# Shaping a nanobody against dihydroneopterin triphosphate diphosphatase

A tyrosine sits in a loop of dihydroneopterin triphosphate diphosphatase, offering a binder both an aromatic ring and a hydrogen-bonding hydroxyl. It belongs to the site that this nanobody is designed to cover. Every structure here is a model, and every verdict on binding is a prediction drawn from a modeled interface, not a measurement.

Target sequence: MPKPPKIPQSVLVIIHTPALDVLLLERADHAAFWQSVTGSKDRLDEPLADTAVREVGEETGIMIGGALVPRSALFDWQYSIDYEIYPEFRYRYEAGVLYNTEHWFSLQVPERIDVSLAPREHTAYMWLPYEEAASRCFSSSNADAILQLPRRLAARPIDPQSGQLAGERGQ

Starting nanobody: QVQLQESGGGLVQAGGSLRLSCKASGITDSIGATTWYRQAPGKERELVALILSTGFTKTVDSVKGRFTISRDNVQNTVYLEMNNLKPEDTAVYYCNAHDSRQDPDYWGQGTQVTVSS

A model of the two together, with the target as the first chain:
């Protein structure tokens, strides 16, 4: 029985502290290849924010919507990149699909927390200041996203309840 | 498709130097990492050094201070400069390029480095 086709809508989630330390995960299939959380929708109607919550939970064990990391800590940059799917990988998608769209988010956590990895996907993690983290990414678009973090956070709407950046509600 | 061609291997006396080249051709725009591996007879292939598209480099402890990896983006060539060579550096050296967005990697055919005492 065939697997359902991959959905060509994915997320990239830059996980960071208020001090702009960034979480990187080492790929299980390639030692020394470091990246942020990424993954595709599971269903065509899945909201992208739900994809981000699910992928973060699966890859890091971080529970968005819990006491430590509220749902408001997830920031949708409302920005995406497109890339052409290489012909040798188009079999993973429905016929006629040529491009994937990757949507960028950040997630603020209160400090450099410990994570629970999915060992078939990632074998190690580390926290680095954001410029150093960008230099360690094997993907140039992941690195570019990390470098944009200060600018993206500066443009973030202020939470009207607290007068602080969205993502902090007194927890 | 990416094609990799290693060059620069050969026979050298202990204490000598060689520079290996890995020239990439074809569709090279999305290469995220280029890695040098080596394999001595009867041993498993081991990572020696890597360079990321961001410019970050890593070398393994056994060659740290002696080997340097670098990239010429105009020529699409990654170099491994090997100094103070030792007989234990004798191996076939392989270049590997890995795509930054999708899964495939590509291997060169290898170049022999032989270090005589």
């Amino acid at each position: 029985m065939p697997k359902p086709p991959k959905i060509p809508q994915s997320v990239l989630v830059i996980i960071h502290t208020p001090a702009l330390d960034v979480l990187l995960l080492e790929r299980a299939d390639h030692a020394a290849f470091w990246q942020s959380v990424t993954g595709s929708k599971d269903r065509l109607d899945e909201p992208l924010a739900d994809t981000a919550v699910r992928e973060v939970g699966e890859e890091t064990g971080i529970m968005i919507g819990g006491a430590l990391v509220p749902r408001s800590a997830l920031f949708d940059w409302q920005y995406s990149i497109d890339y052409e799917i290489y012909p040798e990988f188009r079999y993973r998608y429905e016929a006629g699909v040529l491009y994937n769209t990757e949507h960028w988010f950040s997630l603020q956590v209160p400090e450099r927390i410990d994570v629970s990895l999915a060992p078939r996907e990632h074998t190690a993690y580390m926290w680095l200041p954001y410029e150093e983290a960008a230099s360690r990414c094997f993907s140039s678009s992941n690195a570019d996203a990390i470098l944009q973090l200060p600018r993206r956070l500066a443009a973030r709407p202020i939470d009207p309840q607290s007068g602080q950046l969205a993502g902090e509600r007194g927890q | 498709q990416v094609q990799l061609q290693e060059s620069g291997g050969g026979l050298v006396q202990a204490g000598g130097s060689l520079r290996l080249s890995c020239k990439a051709s074809g569709i090279t725009d999305s290469i995220g990492a280029t890695t040098w591996y080596r394999q001595a007879p009867g041993k498993e292939r081991e990572l020696v050094a890597l360079i990321l598209s961001t410019g970050f480099t890593k070398t393994v402890d056994s060659v740290k201070g002696r080997f340097t990896i670098s990239r010429d983006n105009v020529q699409n060539t990654v170099y491994l400069e090997m100094n103070n060579l030792k007989p234990e550096d004798t191996a076939v050296y392989y270049c590997n390029a890995h795509d930054s967005r999708q899964d495939p990697d590509y291997w060169g055919q290898g170049t022999q480095v032989t270090v005589s005492s």

Residues are numbered sequentially along each chain, not by an antibody scheme. That tyrosine is the target's Y86, and the binder's CDR1 and CDR3 both reach it. The binder's CDR2 lies against target S135, R136 and F138. Each trial mutates the baseline, the best design so far, which at first is the starting nanobody.

## 1. T54G+F56L+R101K

What happens when two CDR2 side chains and one in CDR3 shrink?

Prediction: the calculation disfavors the trio. In the baseline, binder T54 hydrogen-bonds to the backbone of target S135, while binder F56 and R101 rest against target R136 and Y83. Aromatic rings and arginine's flat guanidinium group pair well, so the substitutions may give up useful stacking. The variant cannot be placed reliably, however, and no single mutation can be blamed. The baseline stays.

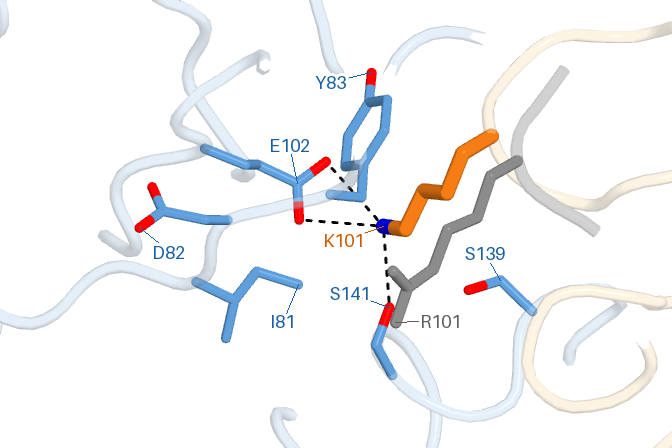
R101K near target Y83, D82 and S139, with the old side chain gray, the new one orange and target residues blue. Each close-up shows one of several predicted models, with close polar atoms joined by dashes; the text follows the consensus of the predictions, so the two can differ.

## 2. L50R+L52F

How does CDR2 fare with an arginine and a phenylalanine in place of two leucines?

Prediction: the pair is tolerated, with essentially no change. Binder L50 only grazes target A32, whereas L52 nestles against target R136 and F138. Phenylalanine keeps position 52 hydrophobic, but the variant's placement is too uncertain to say whether those contacts survive. Neither mutation is kept.

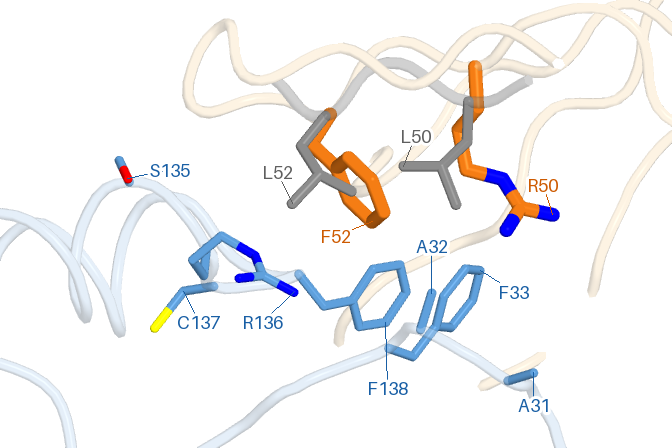
L50R+L52F beside target A32, F33, R136 and F138.

## 3. L52D+D103P

What if CDR2 gains an aspartate while CDR3 trades one for proline?

Prediction: the effect is negative. Aspartate puts a charge where binder L52 meets target F138 and R136, and proline cannot make the salt bridge that binder D103 forms with target R27. Either could be costly, though no dependable model of the variant shows which. The baseline is unchanged.

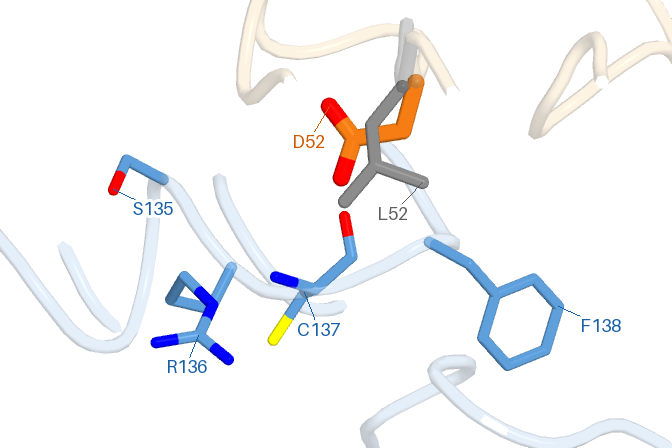
L52D near target R136 and F138, with the variant laid onto the earlier design's pose.

## 4. L52Y+S53N

What do larger side chains with polar groups do at adjacent CDR2 positions?

Prediction: this pair is damaging. Binder L52 lies against target R136 and F138, and S53 just brushes target F138 and S140. The additions may fit poorly there, but the variant's position is unresolved, so contacts cannot explain the result. Both are dropped.

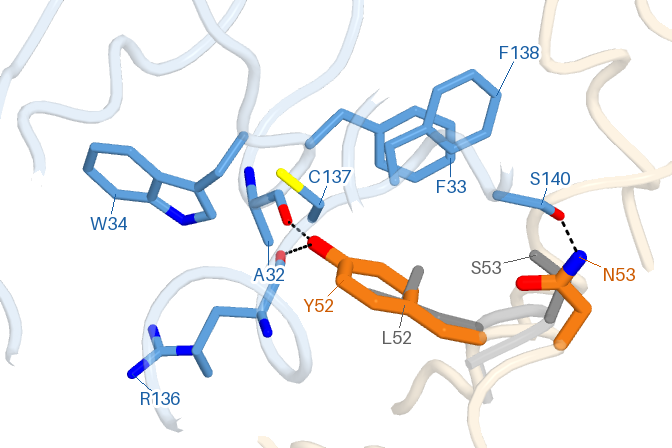
L52Y+S53N near target F33, R136, F138 and S140.

## 5. S53F+D99F+P104H

What follows from placing an aromatic ring in CDR2 and two in CDR3?

Prediction: the calculation strongly favors the combination. Where serine hardly reached the target, binder F53 spreads across target F138, S139, S140 and A143. Binder F99 still touches target Y86 but gives up the aspartate's hydrogen bond. Binder H104 leaves Y86, keeps the proline's contact with target F89 and adds a hydrogen bond to target R92.

Elsewhere, binder D103 no longer sits near the like charge of target D29. Broader coverage and less repulsion plausibly help, but the credit is shared. All three mutations enter the baseline.

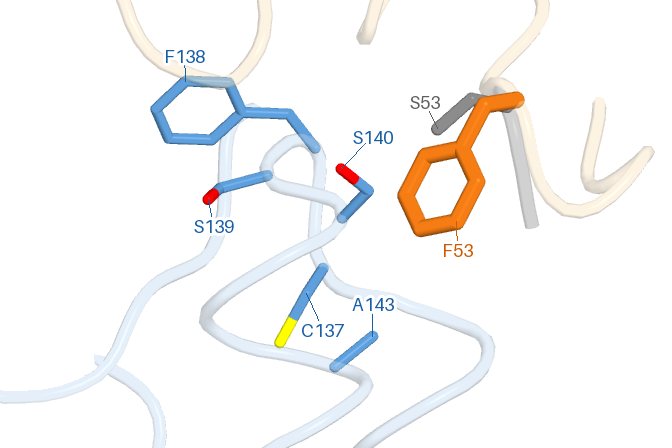
S53F beside target F138, S139, S140 and A143.

## 6. L50H

How does histidine compare with leucine at the start of CDR2?

Prediction: the effect is negative. Binder L50 now rests on target A32, and histidine reaches both A32 and F33. The added contact does not explain the decline, a reminder that touching more residues need not improve a design. Leucine stays.

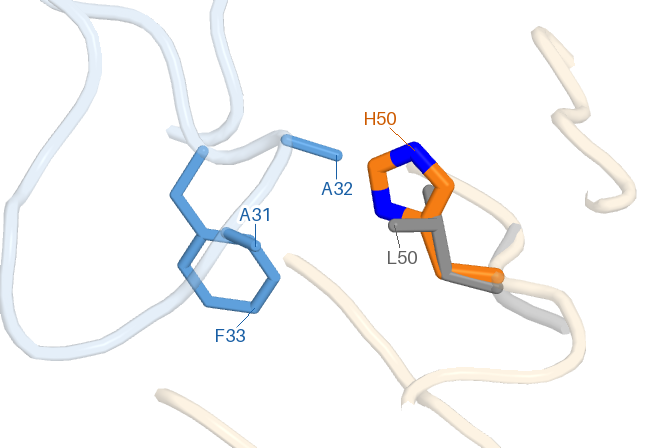
L50H next to target A31, A32 and F33.

## 7. A33P+Q102R+D105L

What comes of a CDR1 proline together with an arginine and a leucine in CDR3?

Prediction: the set is severely damaging. Binder A33 contacts target F33, and binder D105 skims target H30. Binder Q102 hydrogen-bonds to the backbone of target E84 and Y86. Its amide can both donate and accept, whereas arginine's longer side chain only donates. That mismatch or proline's rigidity may be responsible, but the variant has no trustworthy placement. It is set aside.

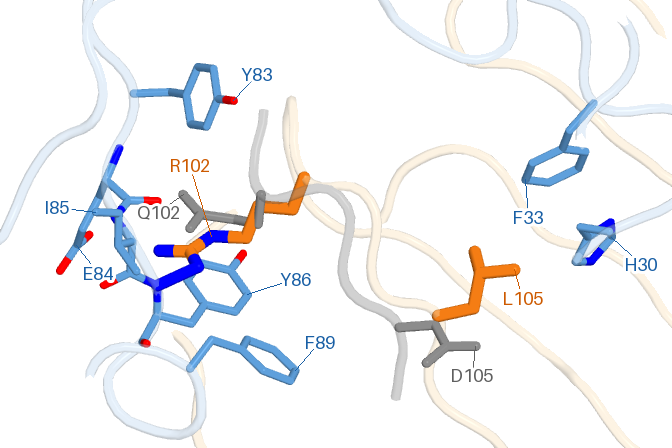
Q102R+D105L near target H30, E84, Y86 and F89.

## 8. T28V+F53Y+S100E

What if a hydroxyl leaves CDR1, another joins CDR2, and CDR3 gains an acid?

Prediction: the changes are advantageous. Binder V28 loses threonine's hydrogen bond to target Y86, although binder I27 now leans on that tyrosine and binder S30 hydrogen-bonds to it. Binder Y53 covers target F138 through S140, giving up A143 but adding a hydrogen bond to the S139 backbone. Binder E100 keeps serine's hydrogen bonds to target S140 and packs more against it. A closer polar fit may contribute, though no mutation is isolated. This becomes the baseline.

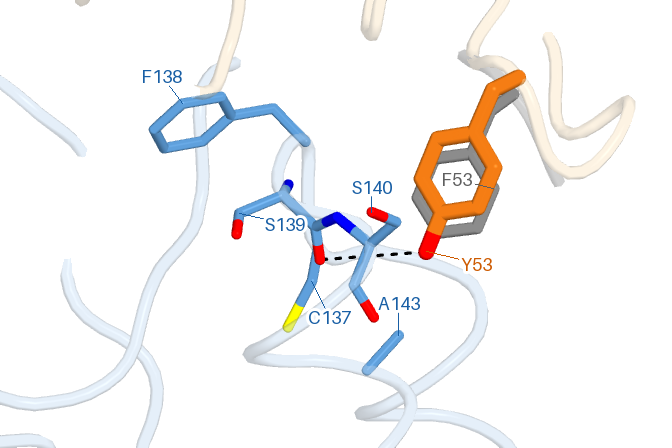
F53Y alongside target F138, S139, S140 and A143.

## 9. F56S

What is the effect of exchanging a CDR2 ring for a small hydroxyl side chain?

Prediction: it is strongly negative. Binder F56 lies against target R136. Serine loses that contact and instead hydrogen-bonds to the backbone of target S135, while binder D105 lets go of target H30. Because this mutation stands alone, it shows that position 56 matters to the calculation. A ring against arginine, possibly a cation–π interaction, appears worth more than the new hydrogen bond. F56 remains.

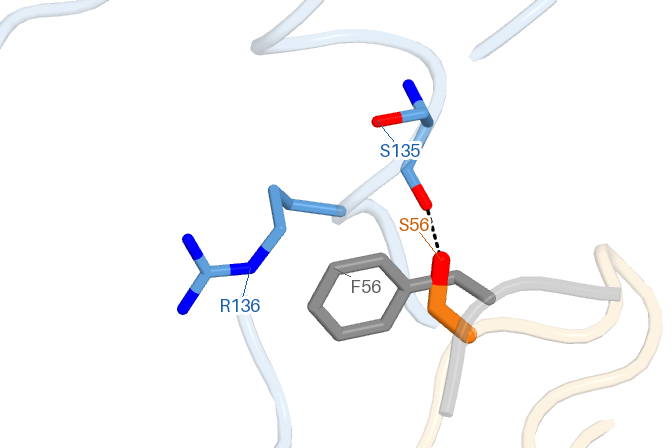
F56S beside target S135 and R136.

## 10. F99D

What happens when CDR3 position 99 returns to its original aspartate?

Prediction: the calculation favors the reversal. Binder F99 presses against target Y86, whereas aspartate makes only glancing contact. Binder E100 gains contact with target F138, and binder S30 loses its hydrogen bond to Y86. The smaller residue may let the loop settle differently, but the contacts offer no clear explanation. A mutation that arrives in a successful group can still be worth undoing. D99 is carried forward.

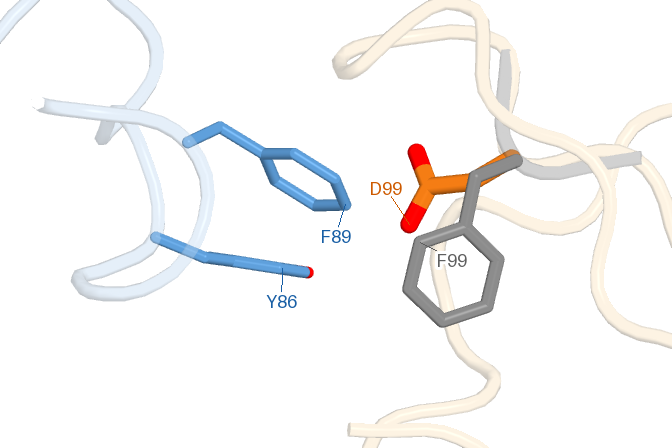
F99D near target Y86 and F89.

## 11. G32E+E100K+D103G

How does the design respond when CDR1 gains an acid and CDR3 loses two?

Prediction: the response is strongly negative. Binder K100 still touches target F138 and S139 but loses glutamate's hydrogen bonds to S139 and S140. Binder E32, replacing a glycine that scarcely met F138, takes over the bonding to target S140. Binder G103 forfeits the salt bridge to target R27. That loss is a plausible cause, as is a positive charge at position 100. None of the mutations is retained.

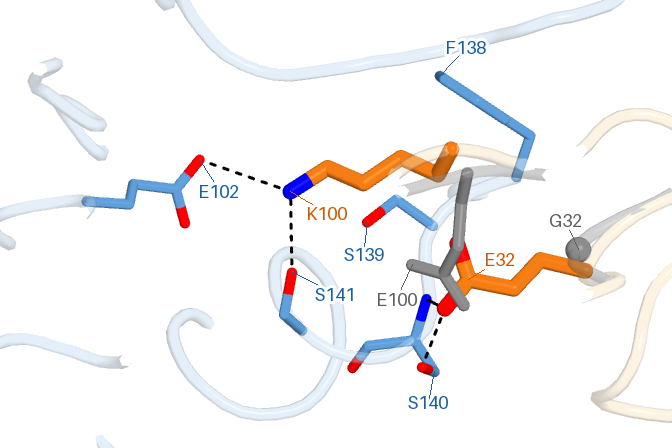
G32E+E100K near target F138, S139 and S140.

## 12. S30R+Y53I+D103S

What results from arginine in CDR1, isoleucine in CDR2 and serine in CDR3?

Prediction: the calculation disfavors them. Binder R30 lies more fully against target Y86 than serine does, but binder I53 retains only target S140 from the tyrosine's footprint. Binder S103 cannot form the salt bridge to target R27, and a new hydrogen bond from binder H98 to R27 may be a poor substitute. The baseline holds.

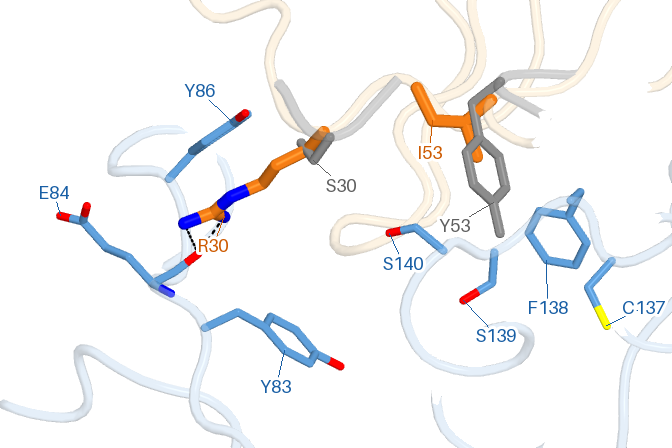
S30R+Y53I near target Y86, F138, S139 and S140.

## 13. G32E+L50Y+D105E

What if one side chain grows in each CDR?

Prediction: the result is highly damaging. Binder E32 reaches target S139, while binder E100 loses its hold on that serine and forms a salt bridge with target R27. Binder Y50 settles on target A32, which binder K58 no longer touches. Binder E105 keeps aspartate's hydrogen bond to target H30 but not its close packing. The larger residues may be displacing their neighbors. The variant is discarded.

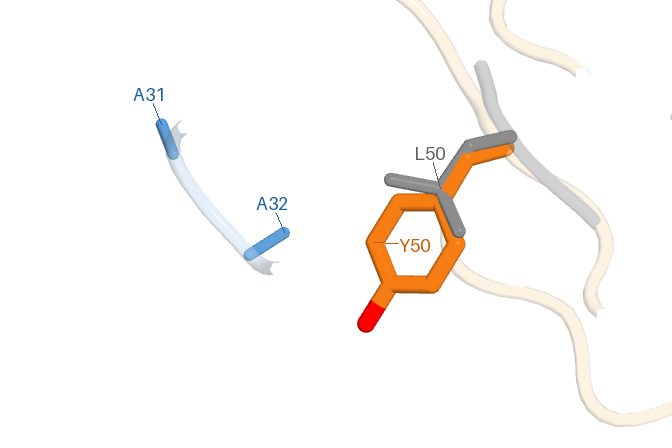
L50Y beside target A31 and A32.

## 14. Y53N+T54P+Y106V

What happens when tyrosines in CDR2 and CDR3 are replaced and CDR2 receives a proline?

Prediction: the effect is negative. None of the new residues keeps steady contact with the target. Binder N53 leaves target F138 through S140, P54 loses threonine's hydrogen bond to the target S135 backbone, and V106 gives up light contact with target Y86, E88 and F89. Binder Q102 also loses a backbone hydrogen bond to target R92. These uncompensated losses probably add up, and the baseline stays.

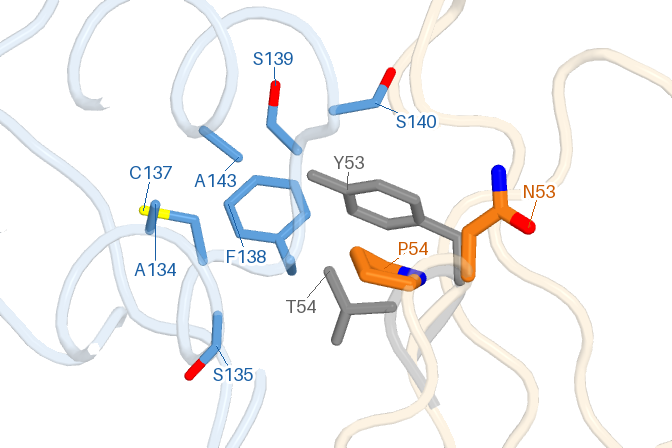
Y53N+T54P near target S135, F138, S139 and S140.

## 15. Y53L+E100S

How do leucine in CDR2 and the original serine at CDR3 position 100 compare with tyrosine and glutamate?

Prediction: the pair is advantageous. Binder L53 only brushes target S140, where tyrosine covered F138 through S140. Binder S100 stays against target F138 and S139 but lacks glutamate's hydrogen bonds. The contacts do not explain the gain, though relief of crowding or of a partly buried charge is possible. Both mutations are kept.

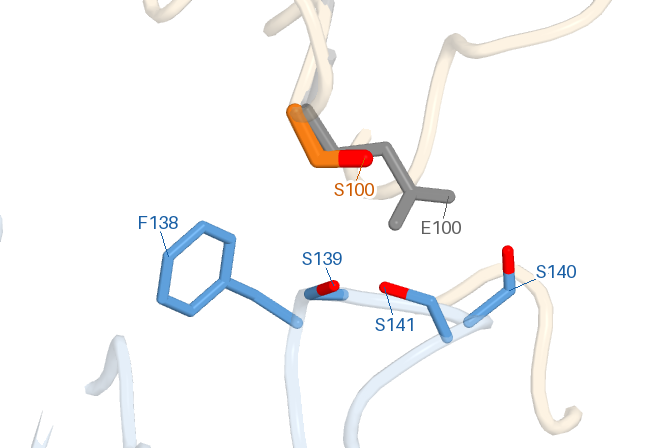
E100S next to target F138, S139 and S140.

## What this target wants from a binder

The design from trial 15 is the best overall. It differs from the start by T28V+S53L+P104H, is strongly favored over it by the calculation, and has a confidently modeled interface.

Final nanobody: QVQLQESGGGLVQAGGSLRLSCKASGIVDSIGATTWYRQAPGKERELVALILLTGFTKTVDSVKGRFTISRDNVQNTVYLEMNNLKPEDTAVYYCNAHDSRQDHDYWGQGTQVTVSS

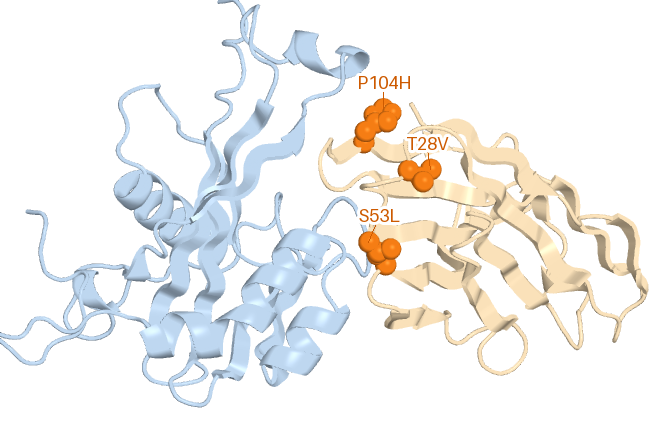
The final complex, with the target pale blue, the binder pale orange and side chains that differ from the start as orange spheres.

In CDR2, the predictions favor an aromatic ring at binder position 56 against target R136, the clearest lesson from a single mutation. Beside it, hydrophobic L52 meets target R136 and F138, and T54 hydrogen-bonds to the target S135 backbone. Leucine is preferred to histidine at position 50. Position 53 accepts phenylalanine, tyrosine or leucine in favored designs, so broad contact there appears optional.

In CDR3, the favored arrangement has aspartate over phenylalanine at position 99, small S100 against target F138 and S139, and R101 against target Y83. The amide of binder Q102 meets the target backbone at E84 and Y86. Binder D103 supplies an acid for target R27, H104 a ring for target F89, and D105 a hydrogen bond to target H30. In CDR1, nonpolar I27 and A33 rest on target Y86 and F33.

The predictions argue against serine at binder position 56. They also caution against removing the acid at 103, putting glutamate at 32, or introducing proline at 33 or 54, although those changes are tested only alongside others.